# Minibinder mutations against a Streptomycetaceae carrier domain

The target is a carrier domain-containing protein from Streptomycetaceae, and the sequence used here may be a single domain of it.

Target sequence: MDTPTLEGEIREFVLATVIDEMSLLTSRDGITDESPVTVEGLELDSLSLIELTLRLESRFGVEIPDADIEPLASLNLGQLVAEVARRGAKA

Starting minibinder, 88 residues: MSLDDKLILIFSLSRPARPRIAADPARRARKDRYLAAVLAGRAGRLDRTGFEAILDRYIDEFAAARRRGEPIDPDAVLDMGEELARLP

A model of the two together, with the target as the first chain:
Amino acid sequence: MDTPTLEGEIREFVLATVIDEMSLLTSRDGITDESPVTVEGLELDSLSLIELTLRLESRFGVEIPDADIEPLASLNLGQLVAEVARRGAKA
Amino acid sequence: MSLDDKLILIFSLSRPARPRIAADPARRARKDRYLAAVLAGRAGRLDRTGFEAILDRYIDEFAAARRRGEPIDPDAVLDMGEELARLP
């Protein structure tokens, strides 16, 4: 039995949002923590990234100021998850 | 409904149009203005009452289109962005 970690919960939420809500990917096949947030990874564009940040703030109680949103586009999945956790996300 | 909840809702309703916006270079400038307006409104740099009123109207429009099974018009999404961008 695996107890969910905060980062694990954030990762699952990001992937579920991208696949199930946004239909940017059909599956998680080939996706790793090294996958870029944008092209050739999660495929988030600028509008979808804003939507994802709003959902992350709501789900995990984290605050991501406007100036910090654009830089998220340069991260990979693992870095995004760690950054959300660092900002005080709660399960 | 908070402002952030309205933004999540309008993004969800308009999501089917986003690939067509992203794929068309002719729409890039309008997309950039829409993005900037959303960020400005969220930060409180635009008239809050006007911002919410525009969102409410387009939420109603897009929700009705979805209920009728009609595709979401990418230019209507960008028209919303232009209205937001004109707010004081």
């Amino acid at each position: 039995m695996d107890t969910p970690t905060l980062e694990g919960e954030i990762r699952e939420f990001v992937l579920a949002t991208v696949i199930d809500e946004m239909s940017l990917l059909t599956s998680r096949d080939g996706i790793t923590d090294e996958s870029p947030v944008t092209v050739e990874g999660l495929e988030l564009d600028s509008l979808s990234l804003i939507e994802l940040t709003l959902r992350l703030e709501s789900r995990f109680g984290v605050e991501i100021p406007d100036a910090d949103i654009e830089p998220l586009a340069s991260l990979n999945l693992g870095q995004l998850v760690a950054e959300v956790a660092r900002r005080g996300a709660k399960a | 409904m908070s402002l952030d909840d309205k933004l999540i809702l309008i993004f969800s309703l308009s999501r089917p149009a986003r690939p067509r916006i992203a794929a068309d270079p002719a729409r890039r400038a309008r997309k950039d203005r829409y993005l900037a307006a959303v960020l400005a409104g969220r930060a409180g740099r635009l008239d809050r009452t006007g911002f919410e009123a525009i969102l409410d109207r387009y939420i109603d429009e897009f929700a009705a289109a979805r209920r009728r099974g009609e595709p979401i018009d990418p230019d209507a999404v960008l028209d919303m962005g232009e209205e937001l961008a004109r707010l004081p």

The site is mostly helical. The target's L47, I50 and L54 form a hydrophobic strip, with M22, the basic R55 and the acidic E21, D45, E51, E57 and D66 nearby. The binder meets it with helices 1 and 2.

All structures and binding effects here are computed rather than measured, and may be mistaken. Each variant is made from, and compared with, the best design so far, called the template. Mutations always refer to the binder.

## 1. I8V

The binder's I8, in helix 1, rests against target L54 and R55. Relative to the template, I8V is likely detrimental to binding.

V8 reaches the same residues, but with one carbon fewer it probably fills the space against them less well. I8 stays.

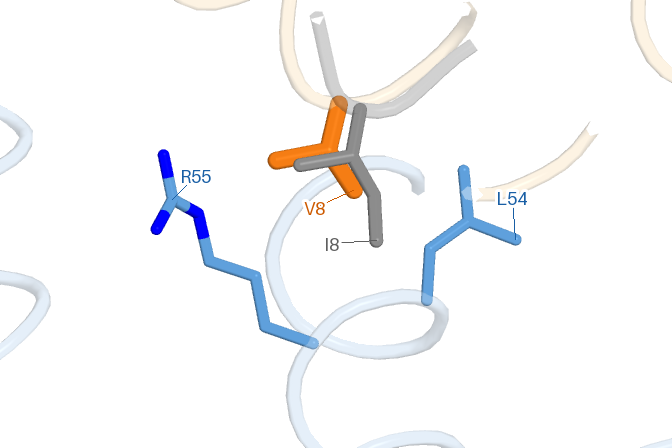
I8V beside target L54 and R55, with the old side chain in gray, the new one in orange and target residues in blue. Only one of the repeated predictions is pictured each time, with dashes for its possible hydrogen bonds; the text counts only contacts that most of the models share.

## 2. F11R

F11R replaces a helix 1 ring that lies against target I50, E51 and L54. Modeling suggests that the binder loses a great deal of affinity.

The variant cannot be placed reliably on the target, so its contacts are unknown. Although arginine could in principle pair with target E51, burying a charge beside the hydrophobic strip probably costs too much. F11 stays.

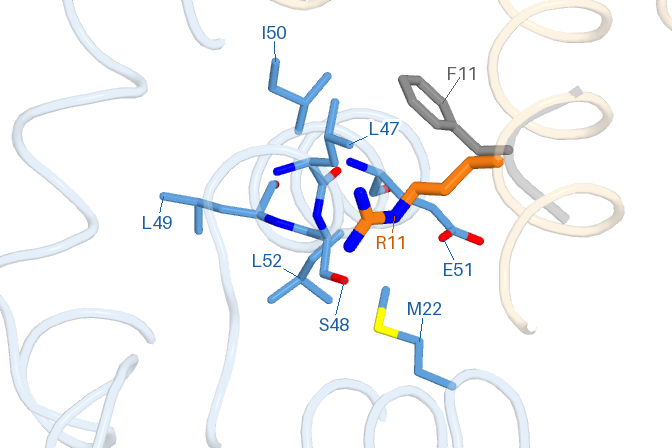
F11R laid onto the earlier design's pose, with target M22, L47, S48, L49, I50, E51 and L52.

## 3. R20E/K31L

R20E/K31L alters the binder at R20 in helix 1, which has no lasting target contact, and K31 in helix 2, which grazes target S46 and L47. Its grip on the target is predicted to tighten.

L31 settles against target L47, while E20 makes no steady contact. Binder L35 picks up target S46, and binder R18 shifts its salt bridge from target E51 to D45. The new leucine pairing is a plausible cause, but neither mutation is tested alone. Both enter the template.

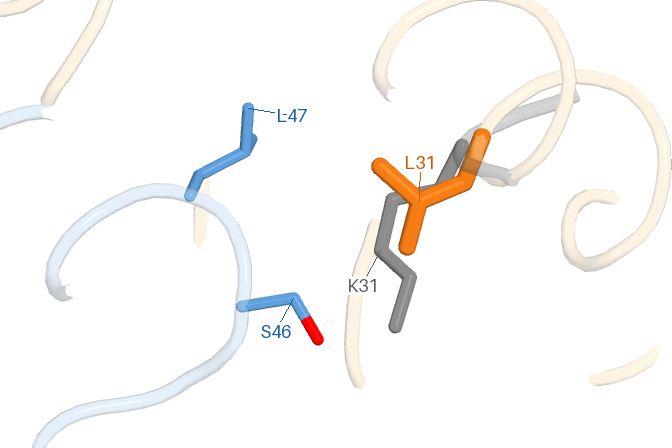
K31L with target S46 and L47.

## 4. R18V

R18V replaces a helix 1 arginine that forms a salt bridge with target D45 and leans on L47. Against the target, this variant is predicted to perform worse than the template.

V18 still touches L47 but cannot pair with an acid. The missing salt bridge is the likely cost, and R18 is kept.

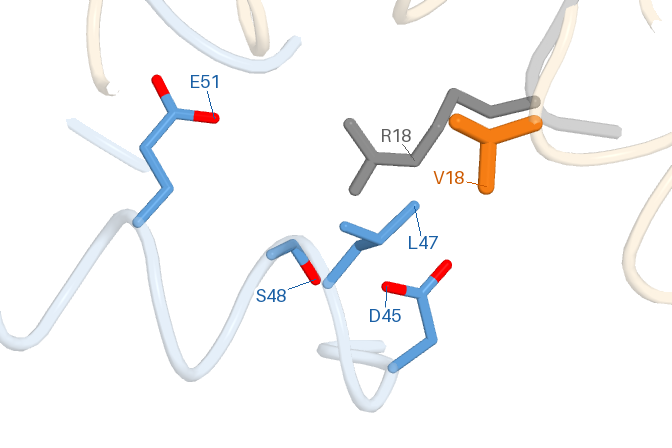
R18V with target D45, L47, S48 and E51.

## 5. F11Y

F11Y adds a hydroxyl to the ring that, in this template, contacts target L47, I50, E51 and L54. The binder is now expected to bind far less readily.

No dependable bound arrangement emerges. The hydroxyl adds both length and polarity, and this largely hydrophobic spot may offer it neither room nor a well-placed partner. The mutation is dropped.

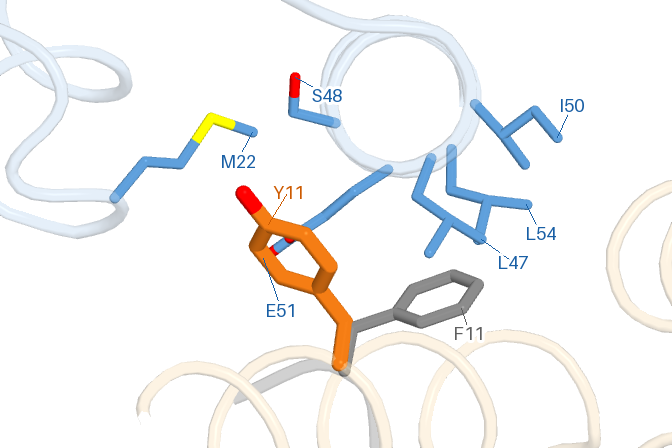
F11Y laid onto the earlier design's pose, with target M22, L47, S48, I50, E51 and L54.

## 6. L39G/R42G

In binder helix 2, L39 touches target I50 and D66, while R42 lies against target L54 and forms a salt bridge with E57. Relative to the template, L39G/R42G is likely very detrimental to binding.

The binder's placement becomes uncertain. Glycine removes both side chains, and its flexibility also tends to weaken helices. Either effect could matter, and the loss cannot be divided between the positions. Neither mutation is kept.

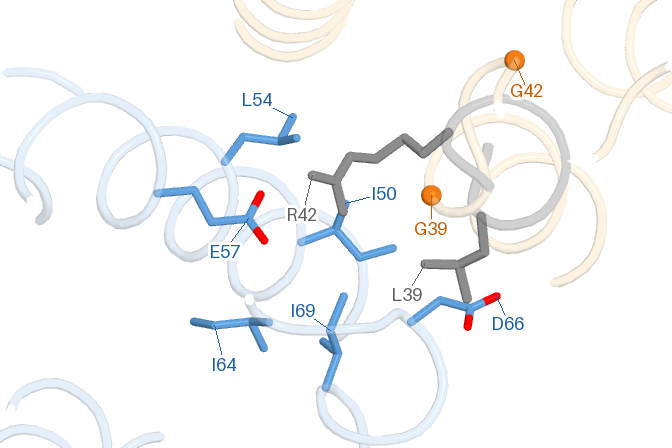
L39G/R42G laid onto the earlier design's pose, with target I50, L54, E57, I64, D66 and I69.

## 7. L31Y

L31Y puts an aromatic ring in place of the helix 2 leucine that meets target L47. Modeling suggests a large loss of affinity.

Y31 also meets L47, so the contacts do not explain the drop. A bulky, rigid ring with a polar tip may fit this space poorly. L31 stays.

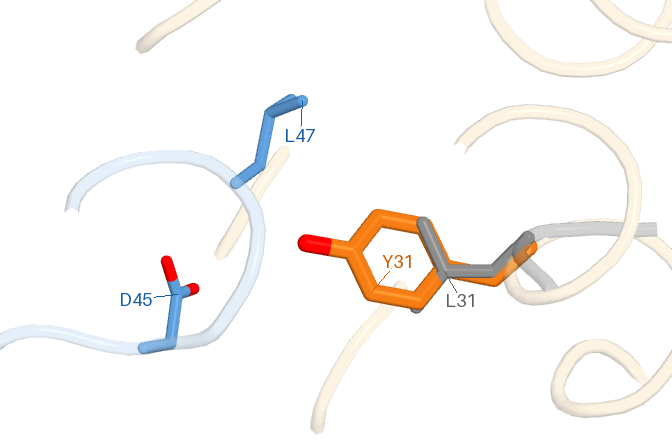
L31Y with target D45 and L47.

## 8. L39R

L39R alters the binder where helix 2 rests on target I50 and D66. Its modeled grip on the target loosens greatly.

There is no trustworthy pose from which to read new contacts. Arginine's broad guanidinium group may be hard to accommodate beside I50, even with the acidic D66 close by. The template keeps L39.

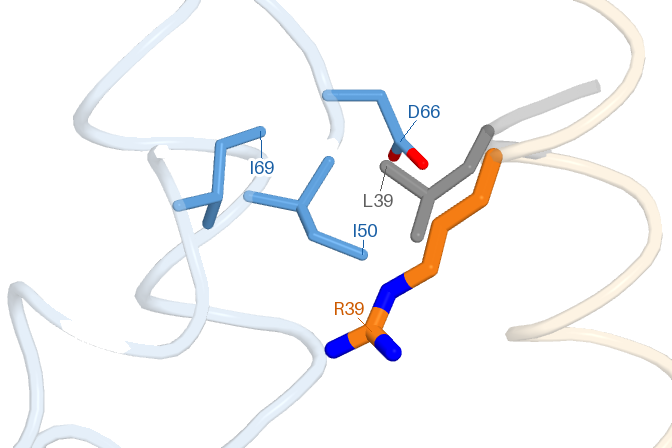
L39R with target I50, D66 and I69.

## 9. D4S

The binder's D4, early in helix 1, touches target L54 and sits near the like charge of E57. The D4S variant is predicted to perform better against the target than the template.

S4 only brushes L54, and binder R42 gains a hydrogen bond to the backbone of target I64. Relief of the repulsion with E57 probably outweighs the reduced packing. D4S is carried forward.

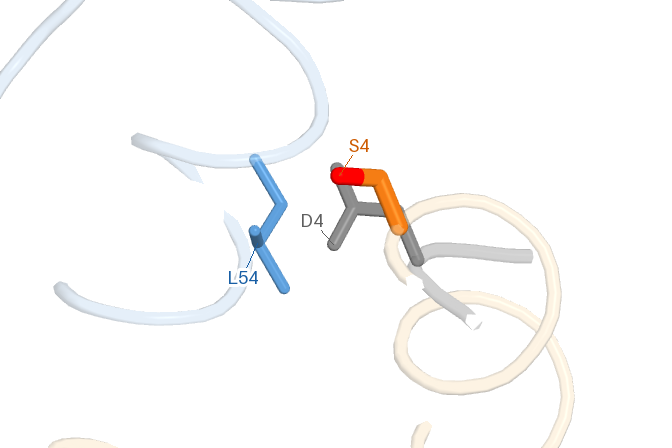
D4S with target L54.

## 10. D5A/R15Q

D5A/R15Q changes two helix 1 residues. D5 just reaches target S58. R15 forms a salt bridge with target E51, hydrogen bonds to the E21 backbone and lies against M22, though it is also near the positive R55. With both mutations, the binder is expected to bind much less readily.

A5 has no steady contact. Q15 touches target M22 and hydrogen bonds to its backbone, but the salt bridge is gone, and binder F11 loses target I50. The lost charge pair is a likely cause, although this variant cannot separate the mutations. Both are dropped.

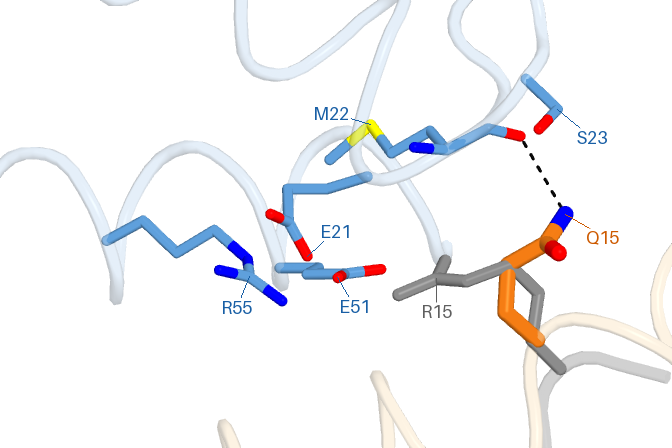
R15Q with target E21, M22, S23, E51 and R55.

## 11. R15A

R15A, made alone, shortens the arginine that engages target E21, M22 and E51. Relative to the template, it is likely highly detrimental to binding.

A15 holds none of those contacts. With binder D5 untouched, the result isolates position 15 and suggests that arginine's reach, charge and hydrogen bonding are worth more than any repulsion from target R55. R15 stays.

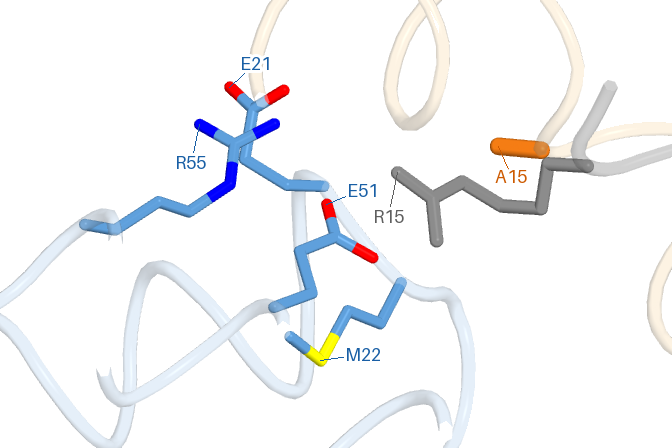
R15A with target E21, M22, E51 and R55.

## 12. Y34F

Y34F removes the hydroxyl from a helix 2 tyrosine that sits against target L47. Modeling suggests that the binder loses affinity.

F34 keeps the L47 contact, and binder L35 even gains one with target I50. The contacts leave the preference for tyrosine unexplained. Y34 is retained.

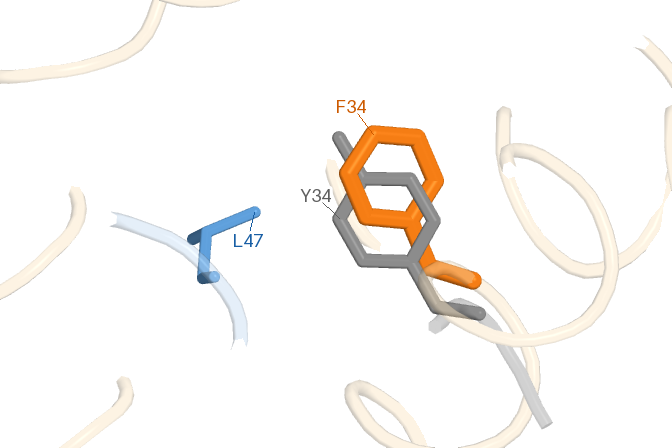
Y34F with target L47.

## 13. S4F

S4F alters the binder at the small helix 1 serine that skims target L54. Its grip on the target is predicted to loosen.

F4 lies against target L54 and E57, and binder R42 adds a contact with target I69. More contact need not help: a nonpolar ring may screen the E57 carboxylate from water without offering it a partner. S4 stays.

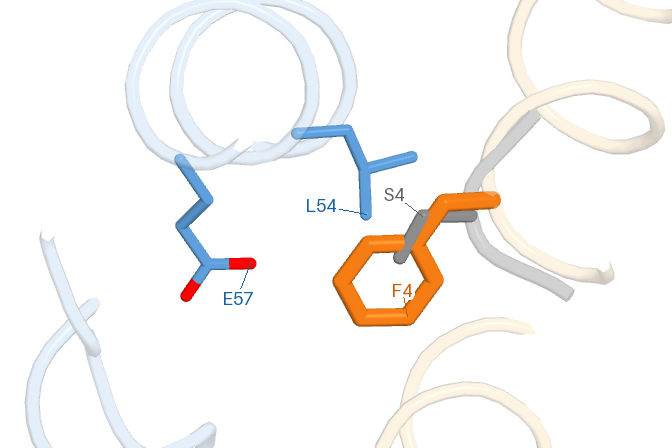
S4F with target L54 and E57.

## 14. Y34F/R67E

Y34F/R67E changes the tyrosine on target L47 together with a helix 3 arginine that has no stable target contact. This variant is computed to perform worse than the template.

F34 now only grazes L47, and E67 makes no steady contact. The result agrees with Y34F alone, and the distant charge reversal does not appear to rescue it. Neither mutation is kept.

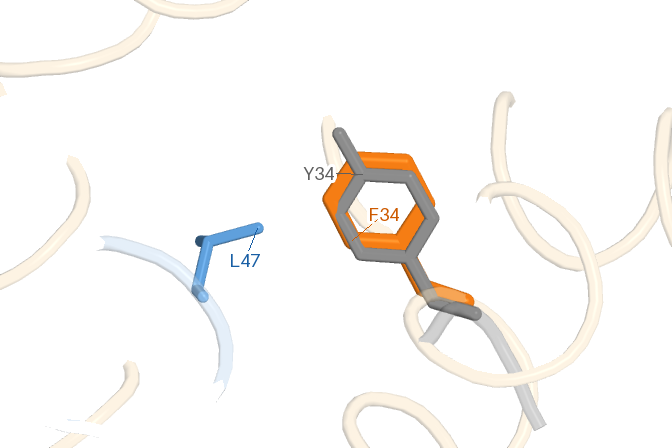
The Y34F mutation of Y34F/R67E, with target L47.

## 15. L39K

L39K places a lysine where the helix 2 leucine touches target I50 and D66. The binder is expected to bind about as before.

K39 keeps both contacts, while binder F11 loses target I50. Lysine's slender hydrocarbon stem may stand in for leucine. The contrast with L39R, though made on an earlier template, suggests that shape matters more here than positive charge. With no clear gain, L39 stays.

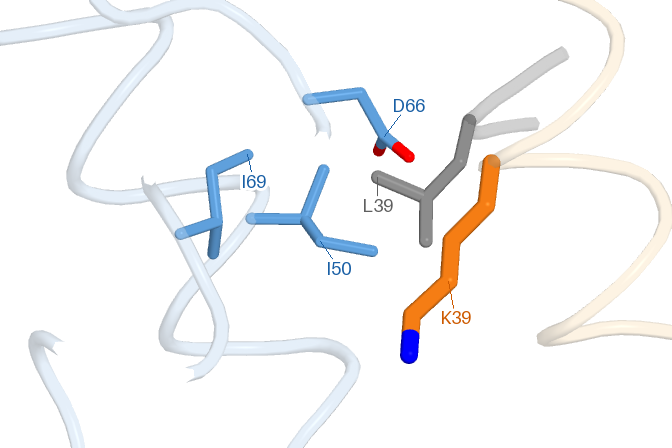
L39K with target I50, D66 and I69.

## 16. S4M

S4M puts a long, flexible side chain in place of the serine that lightly touches target L54. Relative to the template, it is likely detrimental to binding.

M4 spreads over target L54, E57 and S58. Like phenylalanine, it brings nonpolar bulk to a partly polar edge. Since serine also outperforms aspartate, the position seems to suit a small, uncharged residue. S4 is kept.

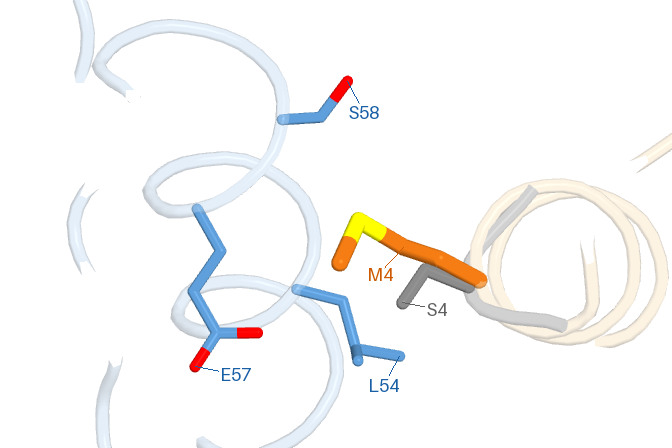
S4M with target L54, E57 and S58.

## 17. L7E/R45M

The binder's L7, in helix 1, rests on target L54, and its loop residue R45 forms a salt bridge with target D66. Modeling suggests that, upon L7E/R45M, affinity falls sharply.

E7 still meets L54, M45 has no lasting contact, and binder F11 loses target I50. A carboxylate against the hydrophobic strip and a broken salt bridge could each be costly, and their shares are unknown. Both mutations are dropped.

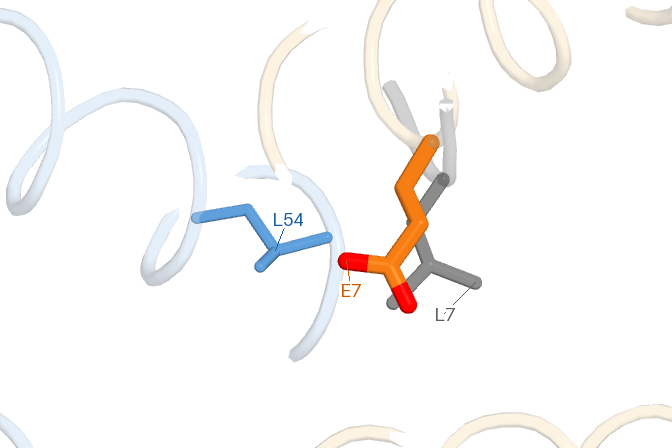
L7E with target L54.

## 18. F11L

F11L alters the binder at the helix 1 ring that contacts target L47, I50, E51 and L54. Its modeled grip on the target tightens.

L11 itself retains only E51, but binder V38 now meets target I50 and binder R42 meets target I69. A smaller side chain that is still nonpolar may let helix 2 settle closer, without the polar groups that arginine and tyrosine bring. F11L is carried forward.

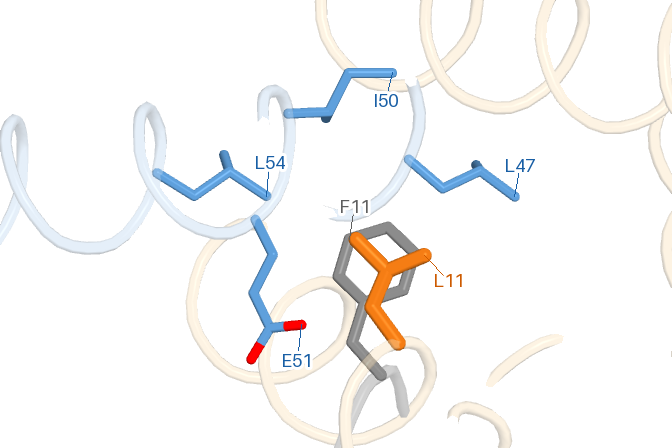
F11L with target L47, I50, E51 and L54.

## The final design

The best design overall is D4S/F11L/R20E/K31L. It is predicted to bind far better than the starting design, and its interface is modeled with confidence.

Final sequence: MSLSDKLILILSLSRPARPEIAADPARRARLDRYLAAVLAGRAGRLDRTGFEAILDRYIDEFAAARRRGEPIDPDAVLDMGEELARLP

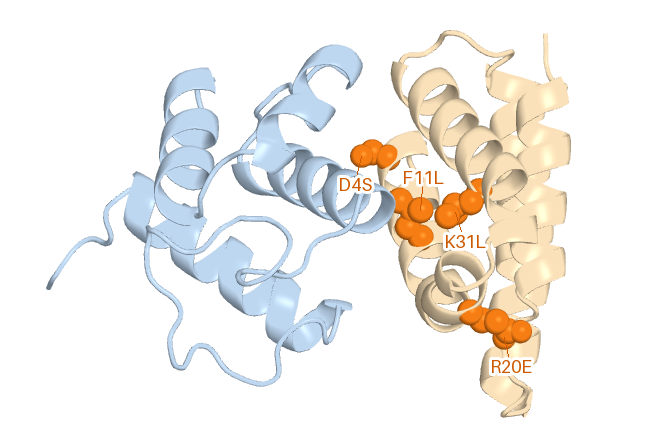
The whole final complex, with the target in pale blue, the binder in pale orange and side chains that differ from the start as orange spheres.

## What this target wants from a binder

The predictions favor nonpolar cover for the target's hydrophobic strip. Binder L7 and I8 cover target L54, binder Y34 and L35 cover L47, and binder L35, V38 and L39 cover I50. Fit appears to matter more than bulk: isoleucine is preferred to valine at binder position 8, but leucine to phenylalanine at 11. Tyrosine is preferred to phenylalanine at 34, and lysine is tolerated at 39. Leucine is favored over tyrosine at 31, although L31 is not among the final design's direct contacts.

Around the strip, the predictions favor arginines that reach the target's acids. Binder R15 pairs with target E51, R42 with E57, and R45 with D66. The evidence is clearest for R15, since the other two are changed only in double mutants. Arginine is also favored over valine at binder position 18, though its salt bridge is absent from the final model. Position 4, near target E57, does best with a small, neutral side chain.

The predictions argue against an acid or a large hydrophobic residue at binder position 4, arginine or tyrosine at 11, tyrosine at 31 and arginine at 39. They also disfavor shortening R15, stripping positions 39 and 42 to glycine, and combining an acid at 7 with the loss of R45.